# Redesigning a nanobody against a bacterial CYTH domain protein

The target is a bacterial CYTH domain-containing protein: MATNHEIEFKQMITASIYNKLQEKYFKDSVLFKQVNYYIDTPDFKLKEHRSALRIRVKDNQYEMTLKTPAKVGLLEYNYIVDIKPEMNLIISNDNLPDDIRQIIVEQFGVKDTTLSILGALTTYRQETKYKGDLLVLDKSEYFDTTDYELEFEVKDYNQGLQKFQSLLNELNLEHHQPLNKVQRFFKKKETLSNNIN

The starting nanobody, numbered sequentially like the target, is: EVKLVESGGGLVQPGGSLRLSCAASGSIFILDLMGWYRQTPGKQRDLVADIFSNGYPNYGDSVKGRFTISRDNTKNTVYLQMNSLKPEDTAVYYCYGLDYFGTEYWGQGTQVTVSS

Predicted structure:
Amino acid sequence: MATNHEIEFKQMITASIYNKLQEKYFKDSVLFKQVNYYIDTPDFKLKEHRSALRIRVKDNQYEMTLKTPAKVGLLEYNYIVDIKPEMNLIISNDNLPDDIRQIIVEQFGVKDTTLSILGALTTYRQETKYKGDLLVLDKSEYFDTTDYELEFEVKDYNQGLQKFQSLLNELNLEHHQPLNKVQRFFKKKETLSNNIN
Amino acid sequence: EVKLVESGGGLVQPGGSLRLSCAASGSIFILDLMGWYRQTPGKQRDLVADIFSNGYPNYGDSVKGRFTISRDNTKNTVYLQMNSLKPEDTAVYYCYGLDYFGTEYWGQGTQVTVSS
């Protein structure tokens, strides 16, 4: 389910700034790893229906999530599954949870044996409190790319923006909101497909 | 299906102002990013400005301080207020949209001409 009214500011950072932040603000924070394997057809049928399917690997569990549009925000269908994700794995429609299968087969018209794992997005994440709001430090790896991102999740837009921009000024950074990780992942996938051509 | 419909282009004298608008029809959900690109003949499209659904804007260097982008999420509409227009701002302006999953949408473009 979409969370209510969370406001999030983001900033791409360099490896050097990542290391500085890690030491200054995240020294005592637990670093944990999660891997998201994104699934679609070769002609991107799920993306065409403004939806995304993934298997997240965390703590030896496999969590399948379908995100699909709703009138307000997104609908999320979340299940623990026995599908161990591997690159290029073909996923049978019969192995999908019932709700997810019904949407993909009946609403999107996706034929069996056309879903496959397109790639993985690995995130190394640390979290801490900064001035009463949630500060998140991410290192992300996908395809041949590594990038670093600072996120700030706040309850009030104006106060949160002031806090975040004050932190960025301390780091000599001008605030520039980036695309989200899913958008960056798929843009990279598209670029690699064009170059292989 | 989702369509982006621009309005507000035209001819204006240097130093003048125009306001562009673009509505996303055919979608019941909010686009994650909406914005404007511009293109002069023989060149690639350049970012003018974009704005995320949380209201945070980004601007191209040549328009900072002169242009203001805003959006109304209840109308799924993005606006570009263009002040202090220069002949160099003459271009076709394209509305741009991006959903949460990375699908891009483009408008058909609207001509902006700045000349005396």

All structures and outcomes here are computed rather than measured, with each effect inferred by comparing predicted interfaces.

## CDR2 beside a target strand

Would N54Q, in CDR2, be preferred over the starting design for engaging the target? Yes, it is predicted to bind better. N54 forms a hydrogen bond to the backbone of the target's E8. Glutamine carries the same amide on a longer arm, but it only grazes the target's E6, E8 and Y157, and the binder's Y56 loses its bond to the target's H175 backbone. These contacts do not explain the gain. N54Q is kept, making this variant the baseline, the best design so far.

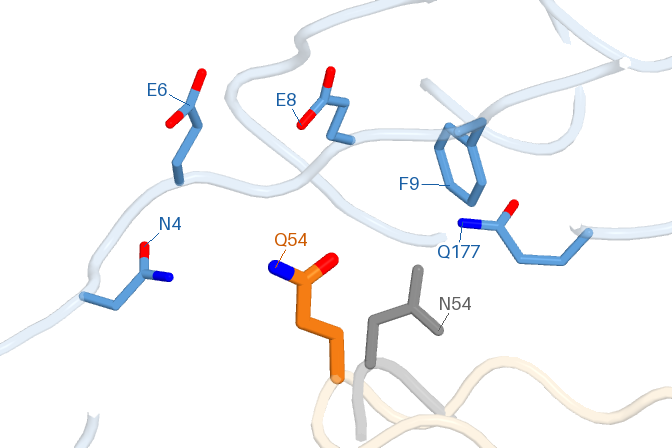
N54Q beside the target's E6, E8, F9 and Q177, with the old side chain in gray, the new one in orange and target residues in blue. Only one of the repeated predictions is pictured each time, with dashes for its possible hydrogen bonds; the text counts only contacts that most of the models share.

## CDR3 along the Q183 helix

Does L98F, in CDR3, disrupt association with the target? Yes, the predicted association is weaker. L98 rests against the target's L179 and Q183, and phenylalanine keeps both while reaching K187. Elsewhere, the binder's Y100 and Y105 gain hydrogen bonds to the target's K67 and R50, but Y100 loses its backbone bond to N180. The bulky ring may shift the loop at a cost the new contacts cannot repay. Leucine stays.

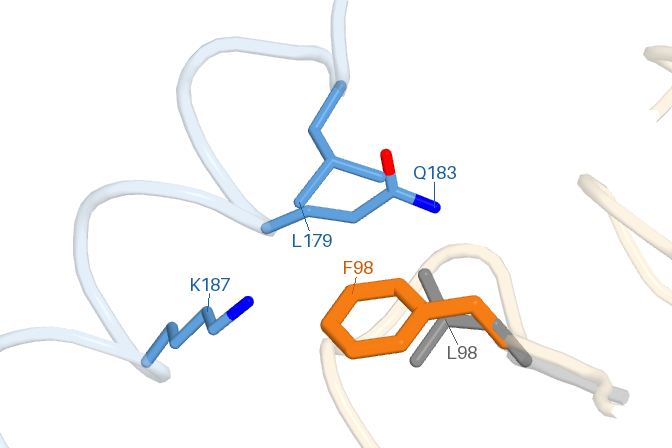
L98F with the target's L179, Q183 and K187.

How does G102D, further along CDR3, change affinity for the target? It probably lowers it greatly. G102 lies in light contact with the target's K47 and Q183, and with aspartate there the model cannot place the binder reliably. An acid near a lysine might look attractive, but glycine needs little room and allows backbone angles that other residues resist. Either property could matter here, and the change is dropped.

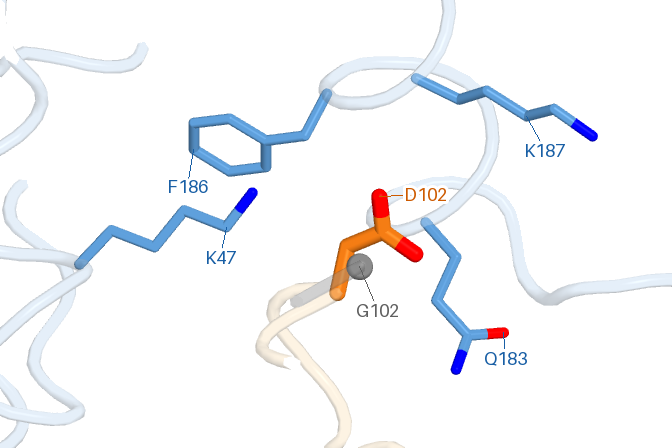
G102D among the target's K47, Q183, F186 and K187.

## Across CDR2 and CDR3

Do Y56P in CDR2 and L98V and Y100D in CDR3 together reduce affinity? No, they are predicted to raise it. Proline keeps the tyrosine's contacts with the target's F9 and H175 but leaves Q177. Valine draws back from the target's L179 and only brushes Q183. Aspartate, like Y100 before it, touches the target's L74 and bonds through its backbone to N180. Every side chain shrinks, which may let the loops settle more easily, though this round cannot divide the credit. All three changes enter the baseline.

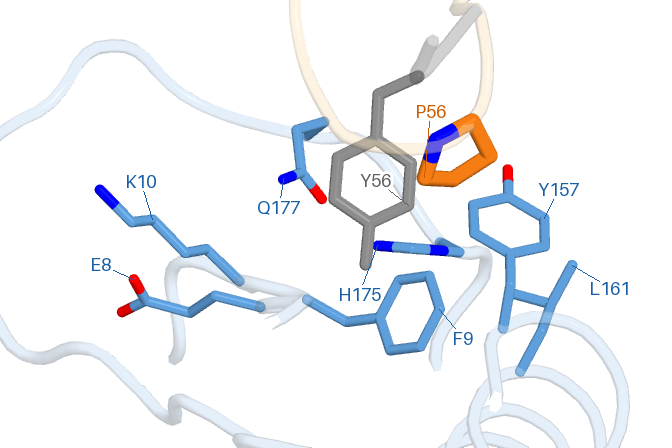
Y56P with the target's F9, Y157, H175 and Q177.

Does D100Y, which restores the tyrosine, damage binding? It does, according to the prediction. The contact with the target's L74 and the backbone bond to N180 disappear, and the ring merely skims K67, N180, V182 and Q183. This isolates part of the previous round: in this baseline, aspartate is favored over tyrosine. A short acid may simply fit better beside the target's basic K67, although no salt bridge is seen. D100 stays.

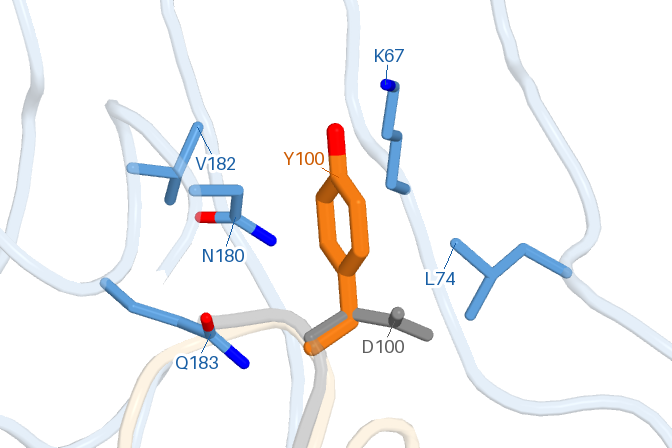
D100Y near the target's K67, L74, N180, V182 and Q183.

Do P57I in CDR2 and E104D in CDR3 enhance binding? Yes, the pair is predicted to enhance it. Neither original residue holds a lasting contact with the target. I57 now just reaches the target's Y157, while the shorter acid, D104, forms a salt bridge with K187.

The neighbors adjust too. The binder's G55 gains a backbone hydrogen bond to the target's Y157, P56 trades H175 for Q177, and V98 settles against L179. Both the charge pairing and a reshaped CDR2 are plausible contributors, and both changes are carried forward.

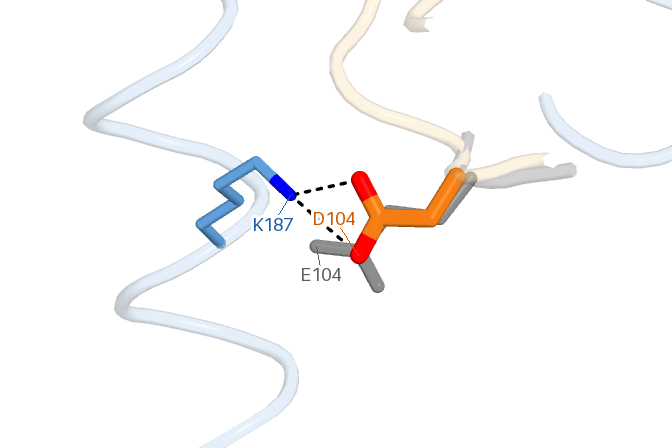
E104D and the target's K187.

## CDR1 and the neighboring loops

Would a variant with I28L in CDR1, F52P in CDR2 and D99S in CDR3 be preferred over the baseline? No, the baseline is predicted to bind far better, and the variant has no dependable docked position. I28 only grazes the target's A70 and K71, but F52 lies across Q177, P178 and L179, and the D99 backbone bonds to Q183. Proline removes a broad aromatic surface and constrains the backbone, making F52P a reasonable suspect, though an unproven one. None of the three is kept.

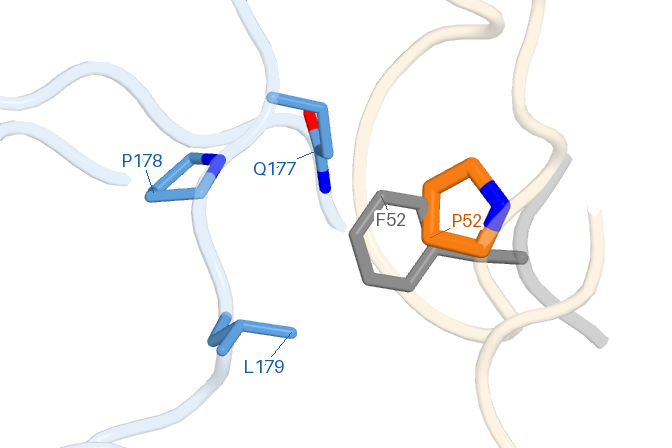
F52P laid onto the earlier design's pose, beside the target's Q177, P178 and L179.

Do D32H in CDR1 and G102T in CDR3 disrupt association? Yes, the modelled association is much weaker. Histidine gives up the hydrogen bond from D32 to the target's Q183. Threonine bonds to the target's K47 and presses against K47 and F186, but the backbone bond from G102 to K187 is gone. The binder's T103 also loses its bond to K47, and F52 and V98 both leave L179. Either change could be responsible, although the result fits the idea that position 102 accepts side chains poorly. Both are discarded.

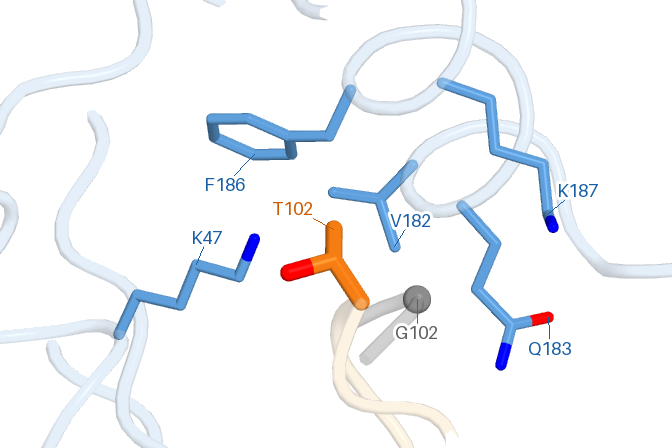
G102T among the target's K47, Q183, F186 and K187.

## CDR3 beside K47 and R50

How do F101G and T103D, both in CDR3, change affinity? They probably lower it sharply, and no convincing complex emerges. In the baseline, F101 covers the target's R50, S51 and A52, and T103 forms a hydrogen bond with K47. Glycine strips away the ring and loosens the loop, while aspartate replaces a hydroxyl with a charge. Lost packing is a likely cause, but the two effects cannot be separated. The baseline stands.

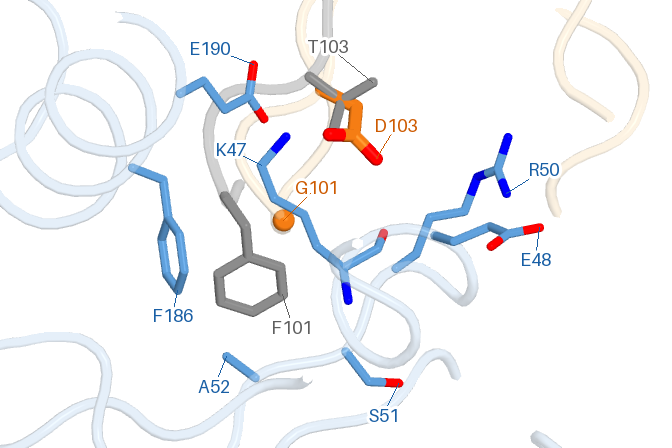
F101G and T103D laid onto the earlier design's pose, with the target's K47, R50, S51, A52 and F186.

## Along the target's Q177 loop

Does P56Y, returning tyrosine to CDR2, reduce affinity? No, it leaves predicted affinity about as it is. Tyrosine keeps proline's contacts with the target's F9, Y157 and Q177, and adds both packing and a hydrogen bond at E8, the latter to its backbone. The binder's D99 gains a salt bridge with the target's R50 and F101 reaches K47, but G55 loses its bond to Y157. Gains and losses may cancel, and proline does not appear essential here. With no advantage to switching, P56 remains.

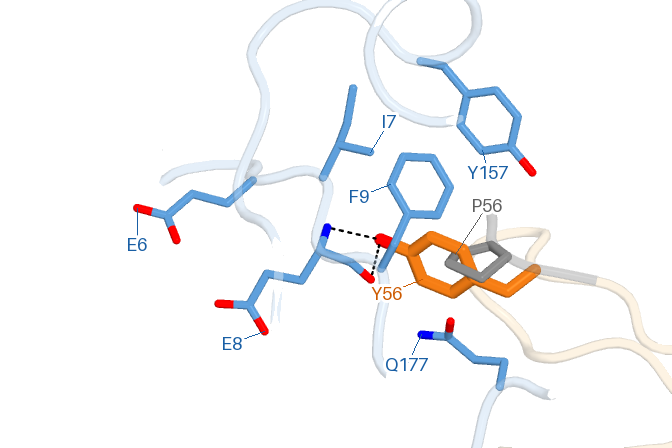
P56Y with the target's E8, F9, Y157 and Q177.

Do N58S in CDR2 and V98D and G102E in CDR3 damage binding? They do: predicted binding suffers badly, and the model finds no trustworthy arrangement. In the baseline, N58 engages the target's H176 and Q177, V98 touches L179, and the G102 backbone bonds to K187. The variant shortens the first residue, sets a charge against a leucine, and again gives position 102 a side chain. Any of these could contribute, and all are set aside.

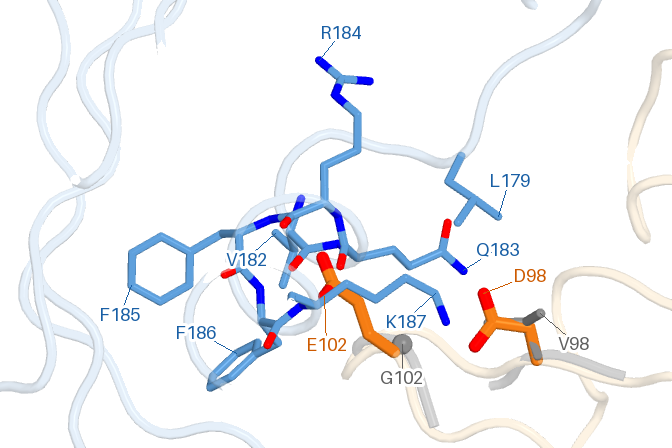
G102E and V98D laid onto the earlier design's pose, with the target's L179, Q183, F186 and K187.

Does N58S alone enhance binding? No, it is predicted to reduce it. Asparagine nestles against the target's H176 and Q177 and forms a hydrogen bond to the Q177 backbone. Serine offers only a hydrogen bond to H176, which suggests that the amide's reach and geometry matter. The loss is milder than in the previous round, so the CDR3 changes probably added harm there. N58 is retained.

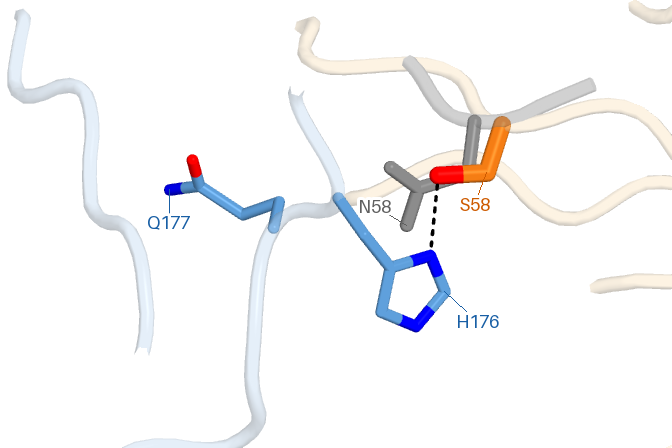
N58S beside the target's H176 and Q177.

Would Q54W, in CDR2, be preferred over the baseline? No, neither is predicted to bind better. Glutamine lightly touches the target's H5, I7 and E8, whereas tryptophan spreads over these and F9, Y157 and Q177. Meanwhile, the binder's F29 loses the target's P69, and F52 loses P178. The large ring seems to buy local contact at the expense of packing elsewhere, so Q54 stays.

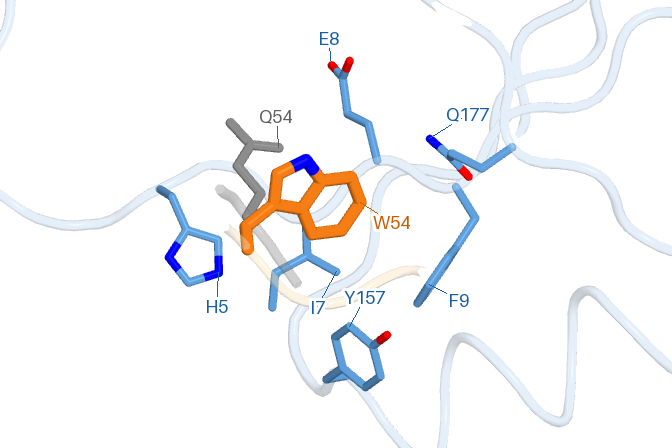
Q54W against the target's H5, I7, E8, F9, Y157 and Q177.

## The R50 patch and the CDR2 contacts

Do F29L in CDR1 and N58I in CDR2 disrupt association? Yes, the prediction shows a severe disruption. Leucine keeps phenylalanine's contacts with the target's R50 and P69 and adds L74, while the binder's I28 settles against K71. Isoleucine still touches the target's Q177, but it leaves H176 and its side chain cannot form a hydrogen bond. The binder's F52 also loses L179, and G55 its bond to Y157. The serine result points suspicion at position 58, without clearing F29L. Neither change is kept.

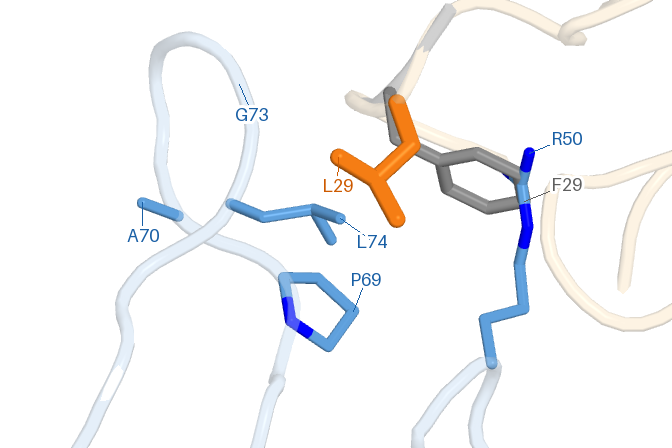
F29L near the target's R50, P69 and L74.

How do G55F in CDR2 and F101I and Y105E in CDR3 change affinity? They probably lower it. F55 keeps the backbone bond to the target's Y157 and adds packing there. I101 retains the target's R50, S51 and A52 and also reaches K47, L74 and F186. E105 turns a faint contact with R50 into a salt bridge, and the binder's D99 pairs with that arginine too. The visible cost is the bond from G102 to the target's K187. The contacts alone do not account for the decline, and the baseline is unchanged.

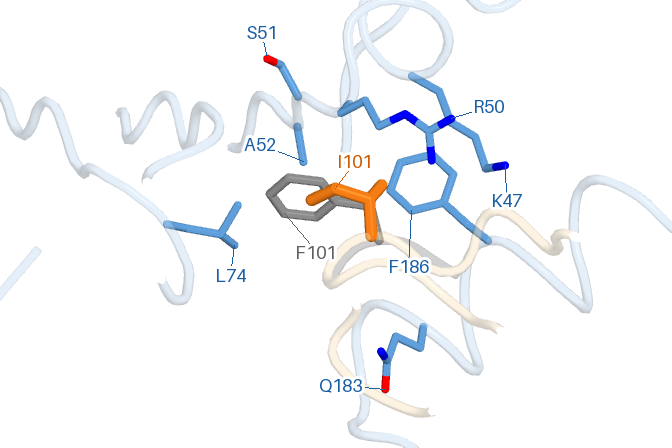
F101I among the target's K47, R50, S51, A52, L74 and F186.

## What this target wants from a binder

The best design carries N54Q, Y56P, P57I, L98V, Y100D and E104D. It has a confidently modelled interface and is predicted to bind far better than the start.

Its sequence is: EVKLVESGGGLVQPGGSLRLSCAASGSIFILDLMGWYRQTPGKQRDLVADIFSQGPINYGDSVKGRFTISRDNTKNTVYLQMNSLKPEDTAVYYCYGVDDFGTDYWGQGTQVTVSS

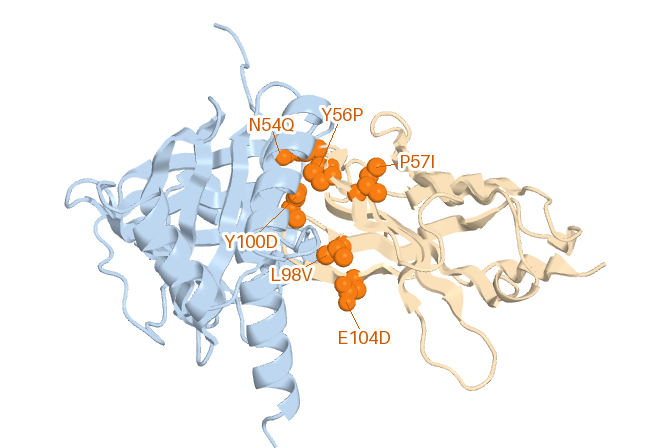
The final complex, with the target in pale blue, the binder in pale orange and side chains that differ from the start as orange spheres.

Along the target's 174–179 loop, the predictions favor asparagine at binder position 58, bonded to the Q177 backbone. The best design also lays aromatic F52 across Q177 to L179, sets compact, nonpolar V98 against L179, and pairs framework K64 with E174, despite the like charge of its own D61 nearby. By the target's F9 and Y157, the G55 backbone supplies a hydrogen bond, and there is more latitude: proline or tyrosine serves at 56, and glutamine or tryptophan at 54.

On the target's Q183 and K187 helix, the favored arrangement is polar, with hydrogen bonds from the binder's D32 and the backbones of D99 and G102, plus a salt bridge from D104. The hydroxyl of T103 meets the target's K47, while the rings of F29 and F101 cover the patch around R50. Aspartate is preferred to tyrosine at binder position 100.

The predictions argue against replacing G102 or N58 and against bulk at 98. They also suggest caution in removing the rings at 52 and 101, although those were changed only in combinations. Added contacts alone are a poor guide, and the favored designs preserve the loops' backbone hydrogen bonds to the target's helix.